# Side-chain requirements for an antibody Fv against a DUF2591 protein

The site on this DUF2591 domain-containing protein from Burkholderiaceae posed a problem of mixed chemistry. Its strands and loops presented aliphatic and aromatic side chains alongside charged residues and backbone amides, so a binder had to cover nonpolar surface without leaving polar groups stripped of water and unpaired.

Target sequence: MHPIEVASLVGAALDYWVARSLDMRTPVIVAERHGTDECLVEVDGTVFETFAPSADEEVCDKIIGASPVRLMRIGTPIGPAWAALTPTGLRFISVSWRIAALRALVALRYGAFVFDEVET

Starting Fv: VH: QVQLVQSGAEVKKPGSSVKVSCKASGGTSRDYAIHWVRQAPGQGLEWMGIIRPRQDTTYYNQRFKGRVTITADESTSTAYMELSSLRSEDTAVYYCARPQGGFNPSGYFEVWGQGTLVTVSS VL: DIVMTQTPLSLSVTPGQPASISCRSSQSLLHDNLMYRLHWYLQKPGQSPQLLIYEASFRASGVPDRFSGSGSGTDFTLKISRVEAEDVGVYYCMQSLRPRSTFGQGTKLEIK

Modelled complex:
Amino acid sequence: MHPIEVASLVGAALDYWVARSLDMRTPVIVAERHGTDECLVEVDGTVFETFAPSADEEVCDKIIGASPVRLMRIGTPIGPAWAALTPTGLRFISVSWRIAALRALVALRYGAFVFDEVET
Amino acid sequence: QVQLVQSGAEVKKPGSSVKVSCKASGGTSRDYAIHWVRQAPGQGLEWMGIIRPRQDTTYYNQRFKGRVTITADESTSTAYMELSSLRSEDTAVYYCARPQGGFNPSGYFEVWGQGTLVTVSS
Amino acid sequence: DIVMTQTPLSLSVTPGQPASISCRSSQSLLHDNLMYRLHWYLQKPGQSPQLLIYEASFRASGVPDRFSGSGSGTDFTLKISRVEAEDVGVYYCMQSLRPRSTFGQGTKLEIK
Repeated sequence: MHPIEVASLVGAALDYWVARSLDMRTPVIVAERHGTDECLVEVDGTVFETFAPSADEEVCDKIIGASPVRLMRIGTPIGPAWAALTPTGLRFISVSWRIAALRALVALRYGAFVFDEVET
Repeated sequence: QVQLVQSGAEVKKPGSSVKVSCKASGGTSRDYAIHWVRQAPGQGLEWMGIIRPRQDTTYYNQRFKGRVTITADESTSTAYMELSSLRSEDTAVYYCARPQGGFNPSGYFEVWGQGTLVTVSS
Repeated sequence: DIVMTQTPLSLSVTPGQPASISCRSSQSLLHDNLMYRLHWYLQKPGQSPQLLIYEASFRASGVPDRFSGSGSGTDFTLKISRVEAEDVGVYYCMQSLRPRSTFGQGTKLEIK
């Protein structure tokens, strides 16, 4: 098993761990031959749908609005950004409020690291 | 406040092994990391490795070529560092160190043990 | 491995005067979390190291405000605005961006 920093998760990998954090059904990452990886989740027992809160503001807003994650604007060495805080004091910083907040959500469940149980 | 107390000084012969203990007290989080750092006499600090006990994961400085083994016993809040095939160059003070809080993704050490002198001589 | 280079290696300062220590890394220390993984420690004579500055510019708990850190990219500086006798010891920078963490060679601070 390899540790992956939650603070470095992006794209389908971030979406996957969000799905895991929410106990969603059967999250999987699917590689496209000529496209970008996607996270899919099982819906209605037989149908898989794209789950992409990292790229979808409405989906992300719903998820984060139901969570204890707090957001604030901050300055960083490279300019203004968003900080997302967990109640336990972990802080995740990104220029994207979605990325910051979703990383904080994953950390609520798993802490600062997740572990890839499937070799890649 | 977390405190780290290490085992006492040791004198070892070349080719033998040493196992240094590091007992934590005062901490409440189980999701933390323990780092090991050594300092040869009159020299700087050298990072040896890390363990995250809850995740049961370790990383080692490759300069030790597999001679270092880091373990932890969560039931006693104690981490261990074992260095094998000792050489005179391994004479150093060995420190354990960790963050004060359980979660510290930035990897700096707020709490240090008092250090354990290991002397390797014939 | 990320190489950390400190200058000067030795520094002698009159009490009440400022001191400045430089740390350069072989590659940028900016993490995806938009903070620098660069930290400063002080080892006073006969003691274990103690954290002074984390993430380039934040003072650790209990550290006097005469200590400050700055820098970006590969170049970082620790400043002491007014050196006191208790500040003697060896100062180390450390990077935590890549496993294996690495330290600078150390800068010994002495009082004239």

All structures and outcomes were computed rather than measured, with each effect taken from a comparison of predicted interfaces. Each variant was compared with the working design, the best obtained up to that point. Numbering is sequential within each chain.

## 1. Light Asp32 and Asn33

Mutating light aspartate 32 to serine and light asparagine 33 to proline was predicted to weaken binding greatly. In CDR-L1, Asp32 had hydrogen-bonded to target Ser8, while Asn33 had rested against target Ala7 and hydrogen-bonded to the backbone of Arg91 and Ile93. The variant could not be placed reliably. Proline lacks a side-chain amide and restricts the backbone, but its effect was not separable from that of serine.

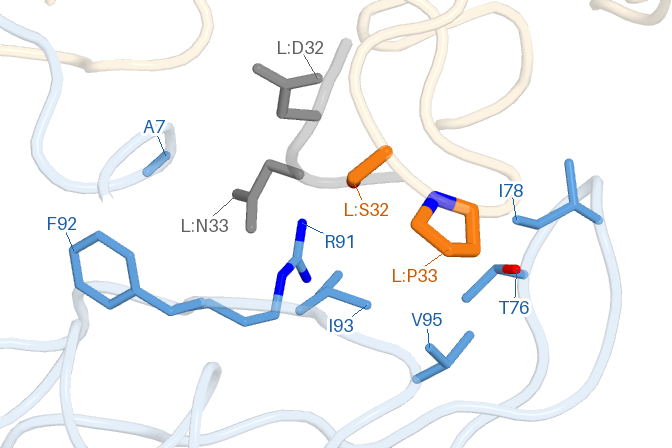
Light aspartate 32 to serine and asparagine 33 to proline, overlaid on the working design's pose, with old side chains gray, new ones orange and target residues, including Ala7, Arg91 and Ile93, blue. Dashes in these pictures mark polar contacts in a single prediction; only those that persist from model to model count as bonds in the text.

## 2. Light Leu34

Predicted affinity was far lower after mutation of light leucine 34 to glycine. This CDR-L1 leucine had nestled against target Thr76, Ile78, Ile93 and Ser94, and no dependable binding mode emerged without it. Glycine probably left that patch uncovered and loosened the loop.

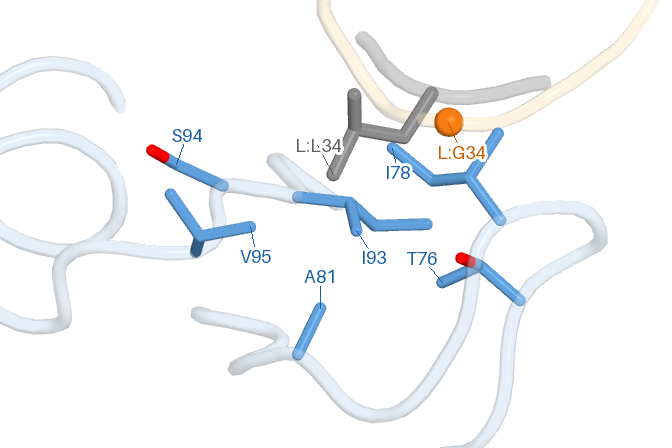
Light leucine 34 to glycine, superimposed on the working design's pose beside target Thr76, Ile78 and Ile93.

## 3. Light Asp32

Changing light aspartate 32 to arginine was predicted to impair binding severely. The hydrogen bond to target Ser8 gave way to an uncertain interface. A short carboxylate readily accepts such a bond, a role that a long, positively charged donor probably could not fill.

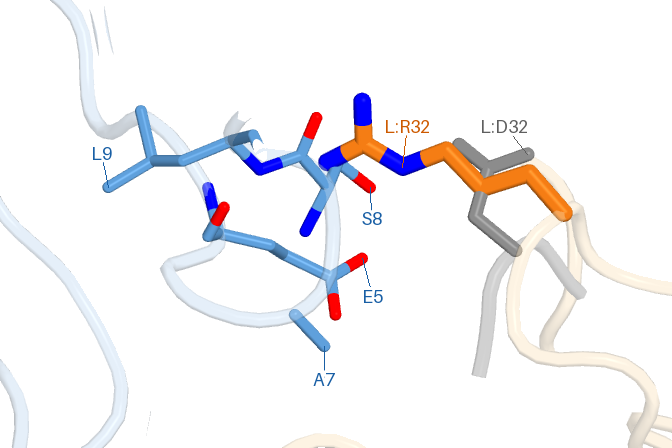
Light aspartate 32 to arginine, overlaid on the working design's pose near target Glu5, Ala7 and Ser8.

## 4. Light Asn33

The mutation of light asparagine 33 to serine gave a much lower predicted affinity. The variant had no convincing orientation on the target. Although still polar, serine was probably too short to reproduce the amide's hydrogen bonds to the strand backbone at target Arg91 and Ile93.

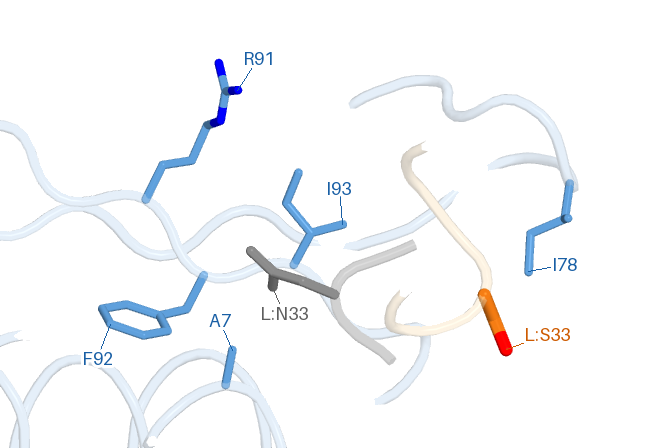
Light asparagine 33 to serine, set on the working design's pose with target Ala7, Arg91 and Ile93.

## 5. Light Tyr36 and Glu55

Together, light tyrosine 36 to arginine and light glutamate 55 to aspartate were predicted to weaken binding sharply. Tyr36 had lain against target Pro77, and Glu55, in CDR-L2, had formed a salt bridge with target Arg91. The new contacts could not be established. Losing a ring against proline, shortening the acid's reach, or both could have been responsible.

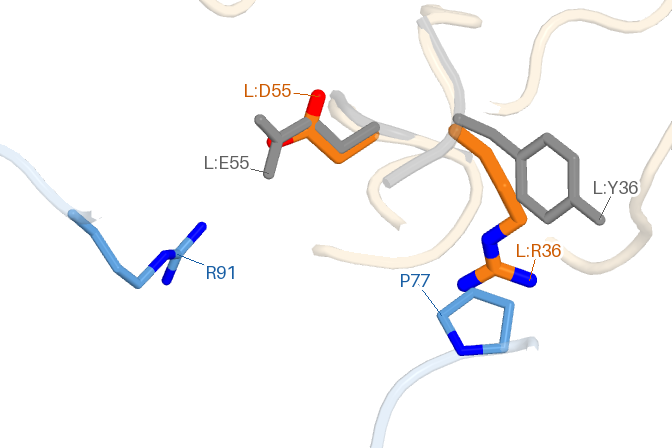
Light tyrosine 36 to arginine and glutamate 55 to aspartate, overlaid on the working design's pose beside target Pro77 and Arg91.

## 6. Heavy Phe103

Changing heavy phenylalanine 103 to aspartate was predicted to strengthen binding greatly, and this variant became the working design. The CDR-H3 phenylalanine had leaned on target Ala112, whereas aspartate only grazed target Leu90 and Phe113. These faint contacts did not explain the gain, although a small polar residue may have been easier to accommodate than the ring.

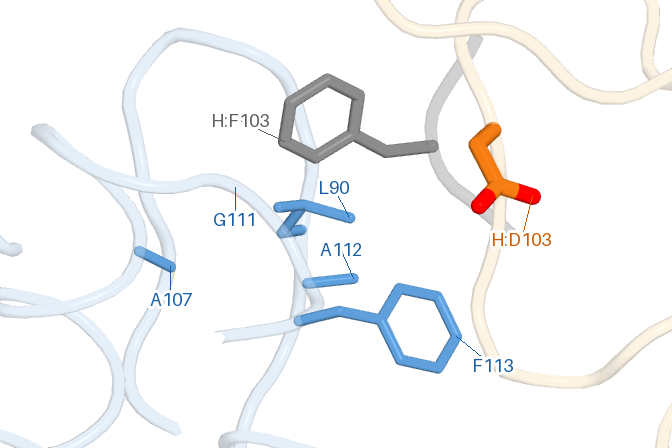
Heavy phenylalanine 103 to aspartate, with target Leu90, Ala112 and Phe113.

## 7. Heavy Arg54 and light Leu34

With heavy arginine 54 to tyrosine and light leucine 34 to arginine, predicted affinity was far lower. Arg54, in CDR-H2, had made no persistent contact, while Leu34 had covered the patch around target Ile78 and Ile93. No reliable complex emerged. Placing a charge on that patch was the likelier cause, though neither mutation was tested alone.

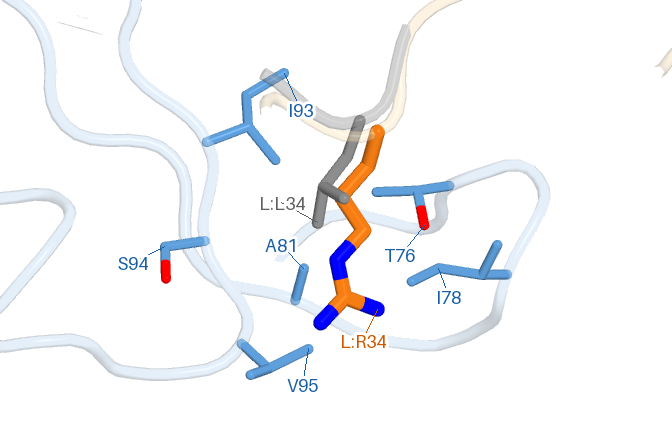
Light leucine 34 to arginine, superimposed on the working design's pose near target Thr76, Ile78 and Ile93.

## 8. Heavy Gln55 and light Arg37

Mutating heavy glutamine 55 to tryptophan and light arginine 37 to tyrosine was predicted to improve binding, and both mutations were carried forward. In CDR-H2, tryptophan lay against target Phe115, as glutamine had. Light Tyr37 gave up the arginine's salt bridge to target Glu5 and found no lasting partner, while light Leu30 gained contact with target Pro77. Aromatic packing or a resettling of CDR-L1 may have outweighed the lost charge pair.

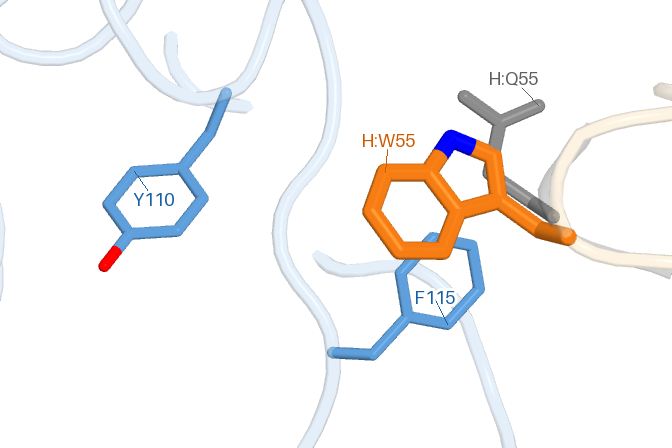
Heavy glutamine 55 to tryptophan, with target Tyr110 and Phe115.

## 9. Heavy Trp55 and Thr57

Predicted affinity was higher with heavy tryptophan 55 to glutamine and heavy threonine 57 to valine, which gave the next working design. The restored glutamine still met target Phe115. Valine kept the threonine's contact with Phe115 and added target Met1, and heavy Arg52 also reached Phe115. Exchanging a hydroxyl for a methyl plausibly suited these nonpolar neighbours, although valine's contribution was not isolated.

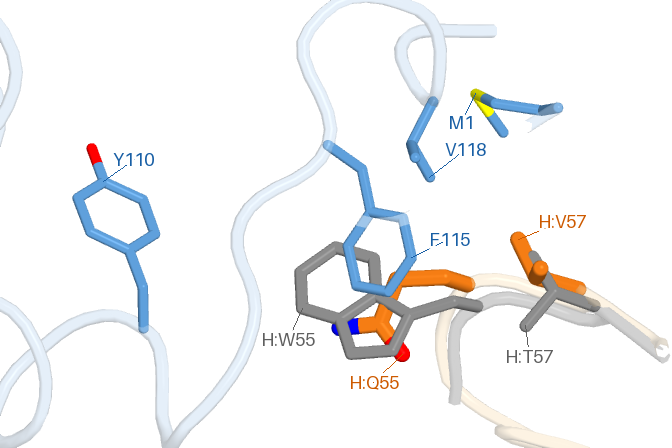
Heavy tryptophan 55 to glutamine and threonine 57 to valine, with target Met1, Tyr110 and Phe115.

## 10. Light Leu34

The mutation of light leucine 34 to phenylalanine was predicted to impair binding severely. Leucine's fit against target Thr76, Ile78, Ile93 and Ser94 was replaced by no trustworthy arrangement. Taken with the glycine and arginine variants, this suggested that the patch required a particular size and shape as well as hydrophobicity.

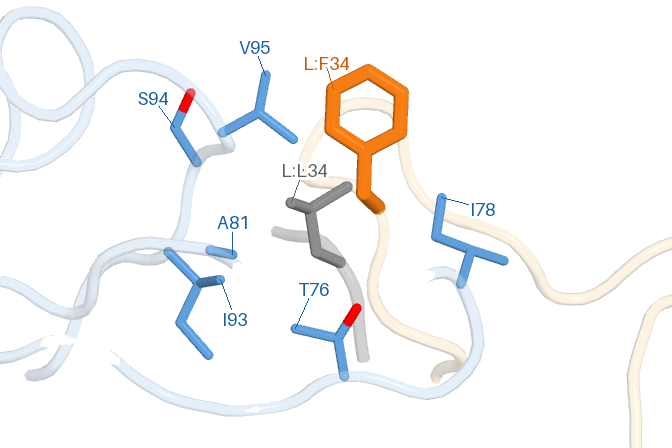
Light leucine 34 to phenylalanine, with target Thr76, Ile78, Ile93 and Ser94.

## 11. Light Met35 and Phe58

Combining light methionine 35 to tyrosine with light phenylalanine 58 to asparagine was predicted to weaken binding greatly. Met35 had fitted against target Ile74, Thr76 and Ile93, and Phe58, in CDR-L2, against target Arg91. The variant's placement was uncertain. A rigid ring may have fitted less well than flexible methionine, or asparagine may have offered the arginine too little surface.

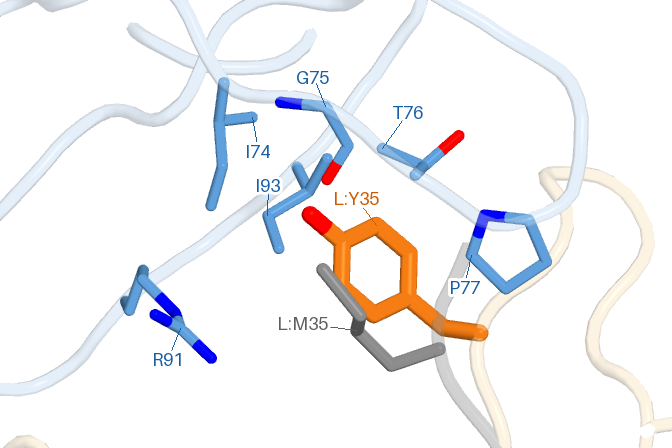
Light methionine 35 to tyrosine, overlaid on the working design's pose beside target Ile74, Thr76 and Ile93.

## 12. Heavy Val57 and light Glu55

Heavy valine 57 to phenylalanine, paired with light glutamate 55 to tyrosine, gave a much lower predicted affinity. Valine had touched target Met1 and Phe115, and glutamate had paired with target Arg91. The variant could not be positioned with confidence. Tyrosine could not preserve the salt bridge, and phenylalanine may have crowded its neighbours, but their separate costs were unknown.

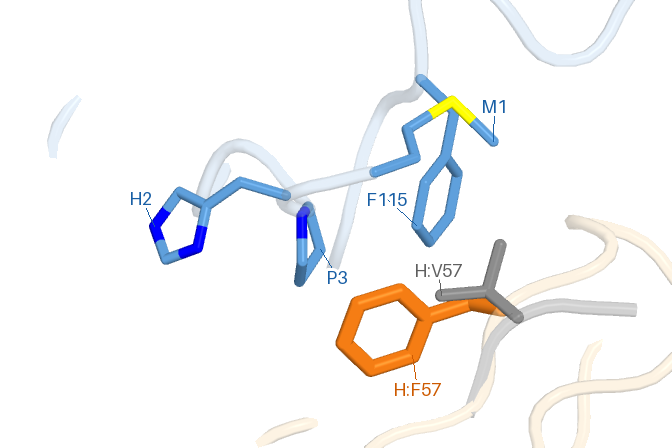
Heavy valine 57 to phenylalanine, set on the working design's pose near target Met1, Pro3 and Phe115.

## 13. Heavy Val57

Changing heavy valine 57 to isoleucine was predicted to weaken binding. Isoleucine retained target Phe115 but exchanged Met1 for Pro3 and Phe113, and heavy Gln55 gained a hydrogen bond to the backbone of target Tyr110. However, heavy Arg52, Asp103 and Pro105 lost their respective contacts with target Phe115, Phe113 and Ala112. The extra carbon apparently shifted the packing of both CDR-H2 and CDR-H3.

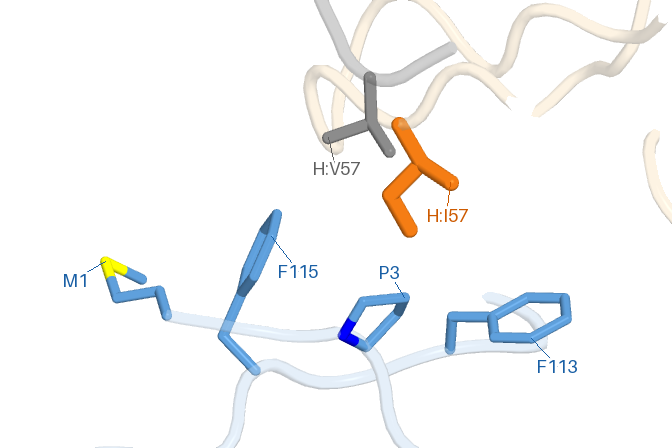
Heavy valine 57 to isoleucine, with target Met1, Pro3, Phe113 and Phe115.

## 14. Light Met35 and Tyr36

Light methionine 35 to phenylalanine and light tyrosine 36 to methionine were together predicted to impair binding severely. The original pair had covered target Ile74, Thr76, Pro77 and Ile93, whereas the new pair yielded no credible complex. The order of flexible chain and aromatic ring may have mattered, although either mutation alone might have caused the loss.

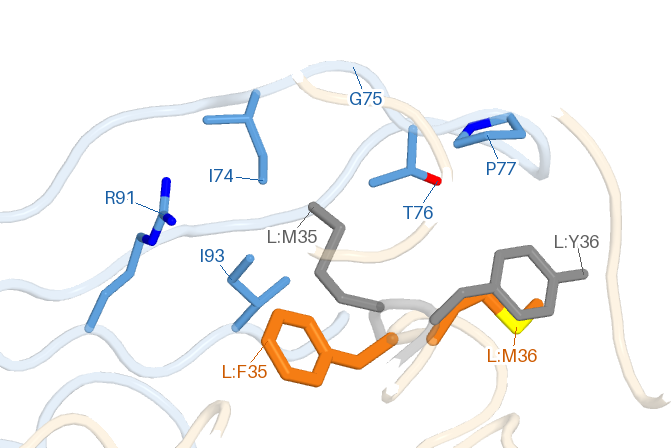
Light methionine 35 to phenylalanine and tyrosine 36 to methionine, with target Ile74, Thr76, Pro77 and Ile93.

## 15. Light His31

Predicted affinity was far lower after mutation of light histidine 31 to tyrosine. This CDR-L1 histidine had hydrogen-bonded to target Glu5, and the variant's interface was poorly defined. Tyrosine can also donate a hydrogen bond, but its hydroxyl probably lay too far out to preserve the geometry.

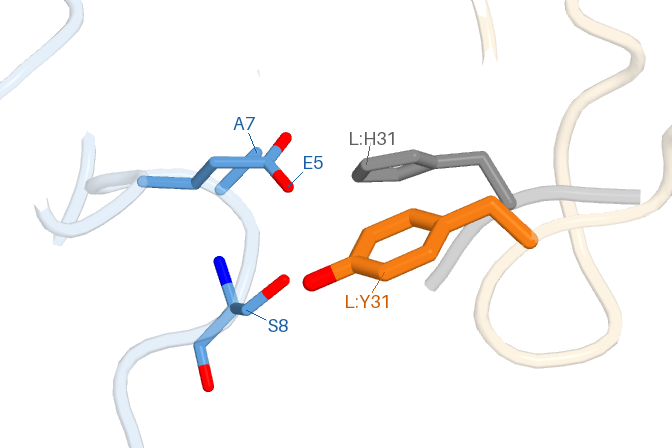
Light histidine 31 to tyrosine, superimposed on the working design's pose beside target Glu5, Ala7 and Ser8.

## What the target wanted from a binder

Variant 9 ranked highest, with a predicted affinity far above that of the starting Fv. It carried heavy threonine 57 to valine, heavy phenylalanine 103 to aspartate and light arginine 37 to tyrosine, and its interface was modelled with confidence.

Final Fv: VH: QVQLVQSGAEVKKPGSSVKVSCKASGGTSRDYAIHWVRQAPGQGLEWMGIIRPRQDVTYYNQRFKGRVTITADESTSTAYMELSSLRSEDTAVYYCARPQGGDNPSGYFEVWGQGTLVTVSS VL: DIVMTQTPLSLSVTPGQPASISCRSSQSLLHDNLMYYLHWYLQKPGQSPQLLIYEASFRASGVPDRFSGSGSGTDFTLKISRVEAEDVGVYYCMQSLRPRSTFGQGTKLEIK

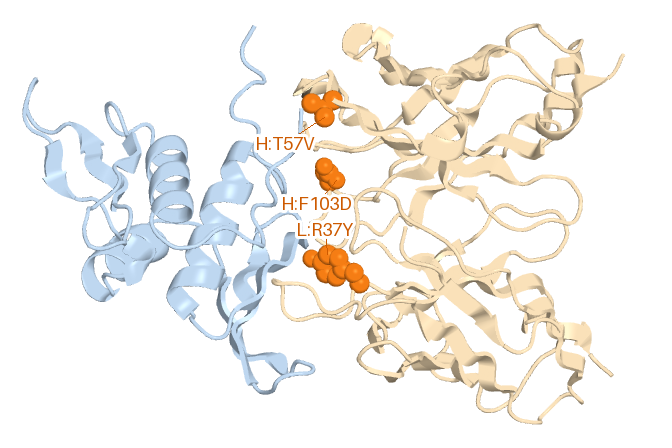
The whole final complex, with the target pale blue, the binder pale orange and side chains that differ from the start as orange spheres.

The predictions favored a CDR-L1 with compact hydrogen-bonding groups followed by well-fitted nonpolar ones. Light His31 and Asp32 met target Glu5 and Ser8, and light Asn33 engaged the strand backbone. Branched Leu34, flexible Met35 and aromatic Tyr36 in the same loop covered the target surface around Thr76, Pro77 and Ile93. Light Glu55 and Phe58 supplied an acid and a ring for target Arg91, although the evidence for light positions 35, 36, 55 and 58 came only from paired mutations. The salt bridge from light position 37 appeared dispensable.

On the heavy chain, the predictions favored a small hydrophobic valine at 57, joining Arg52 and Gln55 around target Phe115, and aspartate over phenylalanine at 103. They argued against enlarging heavy Val57, disturbing the hydrogen bonds of light positions 31 to 33, or replacing light Leu34 with glycine, a charge or a ring.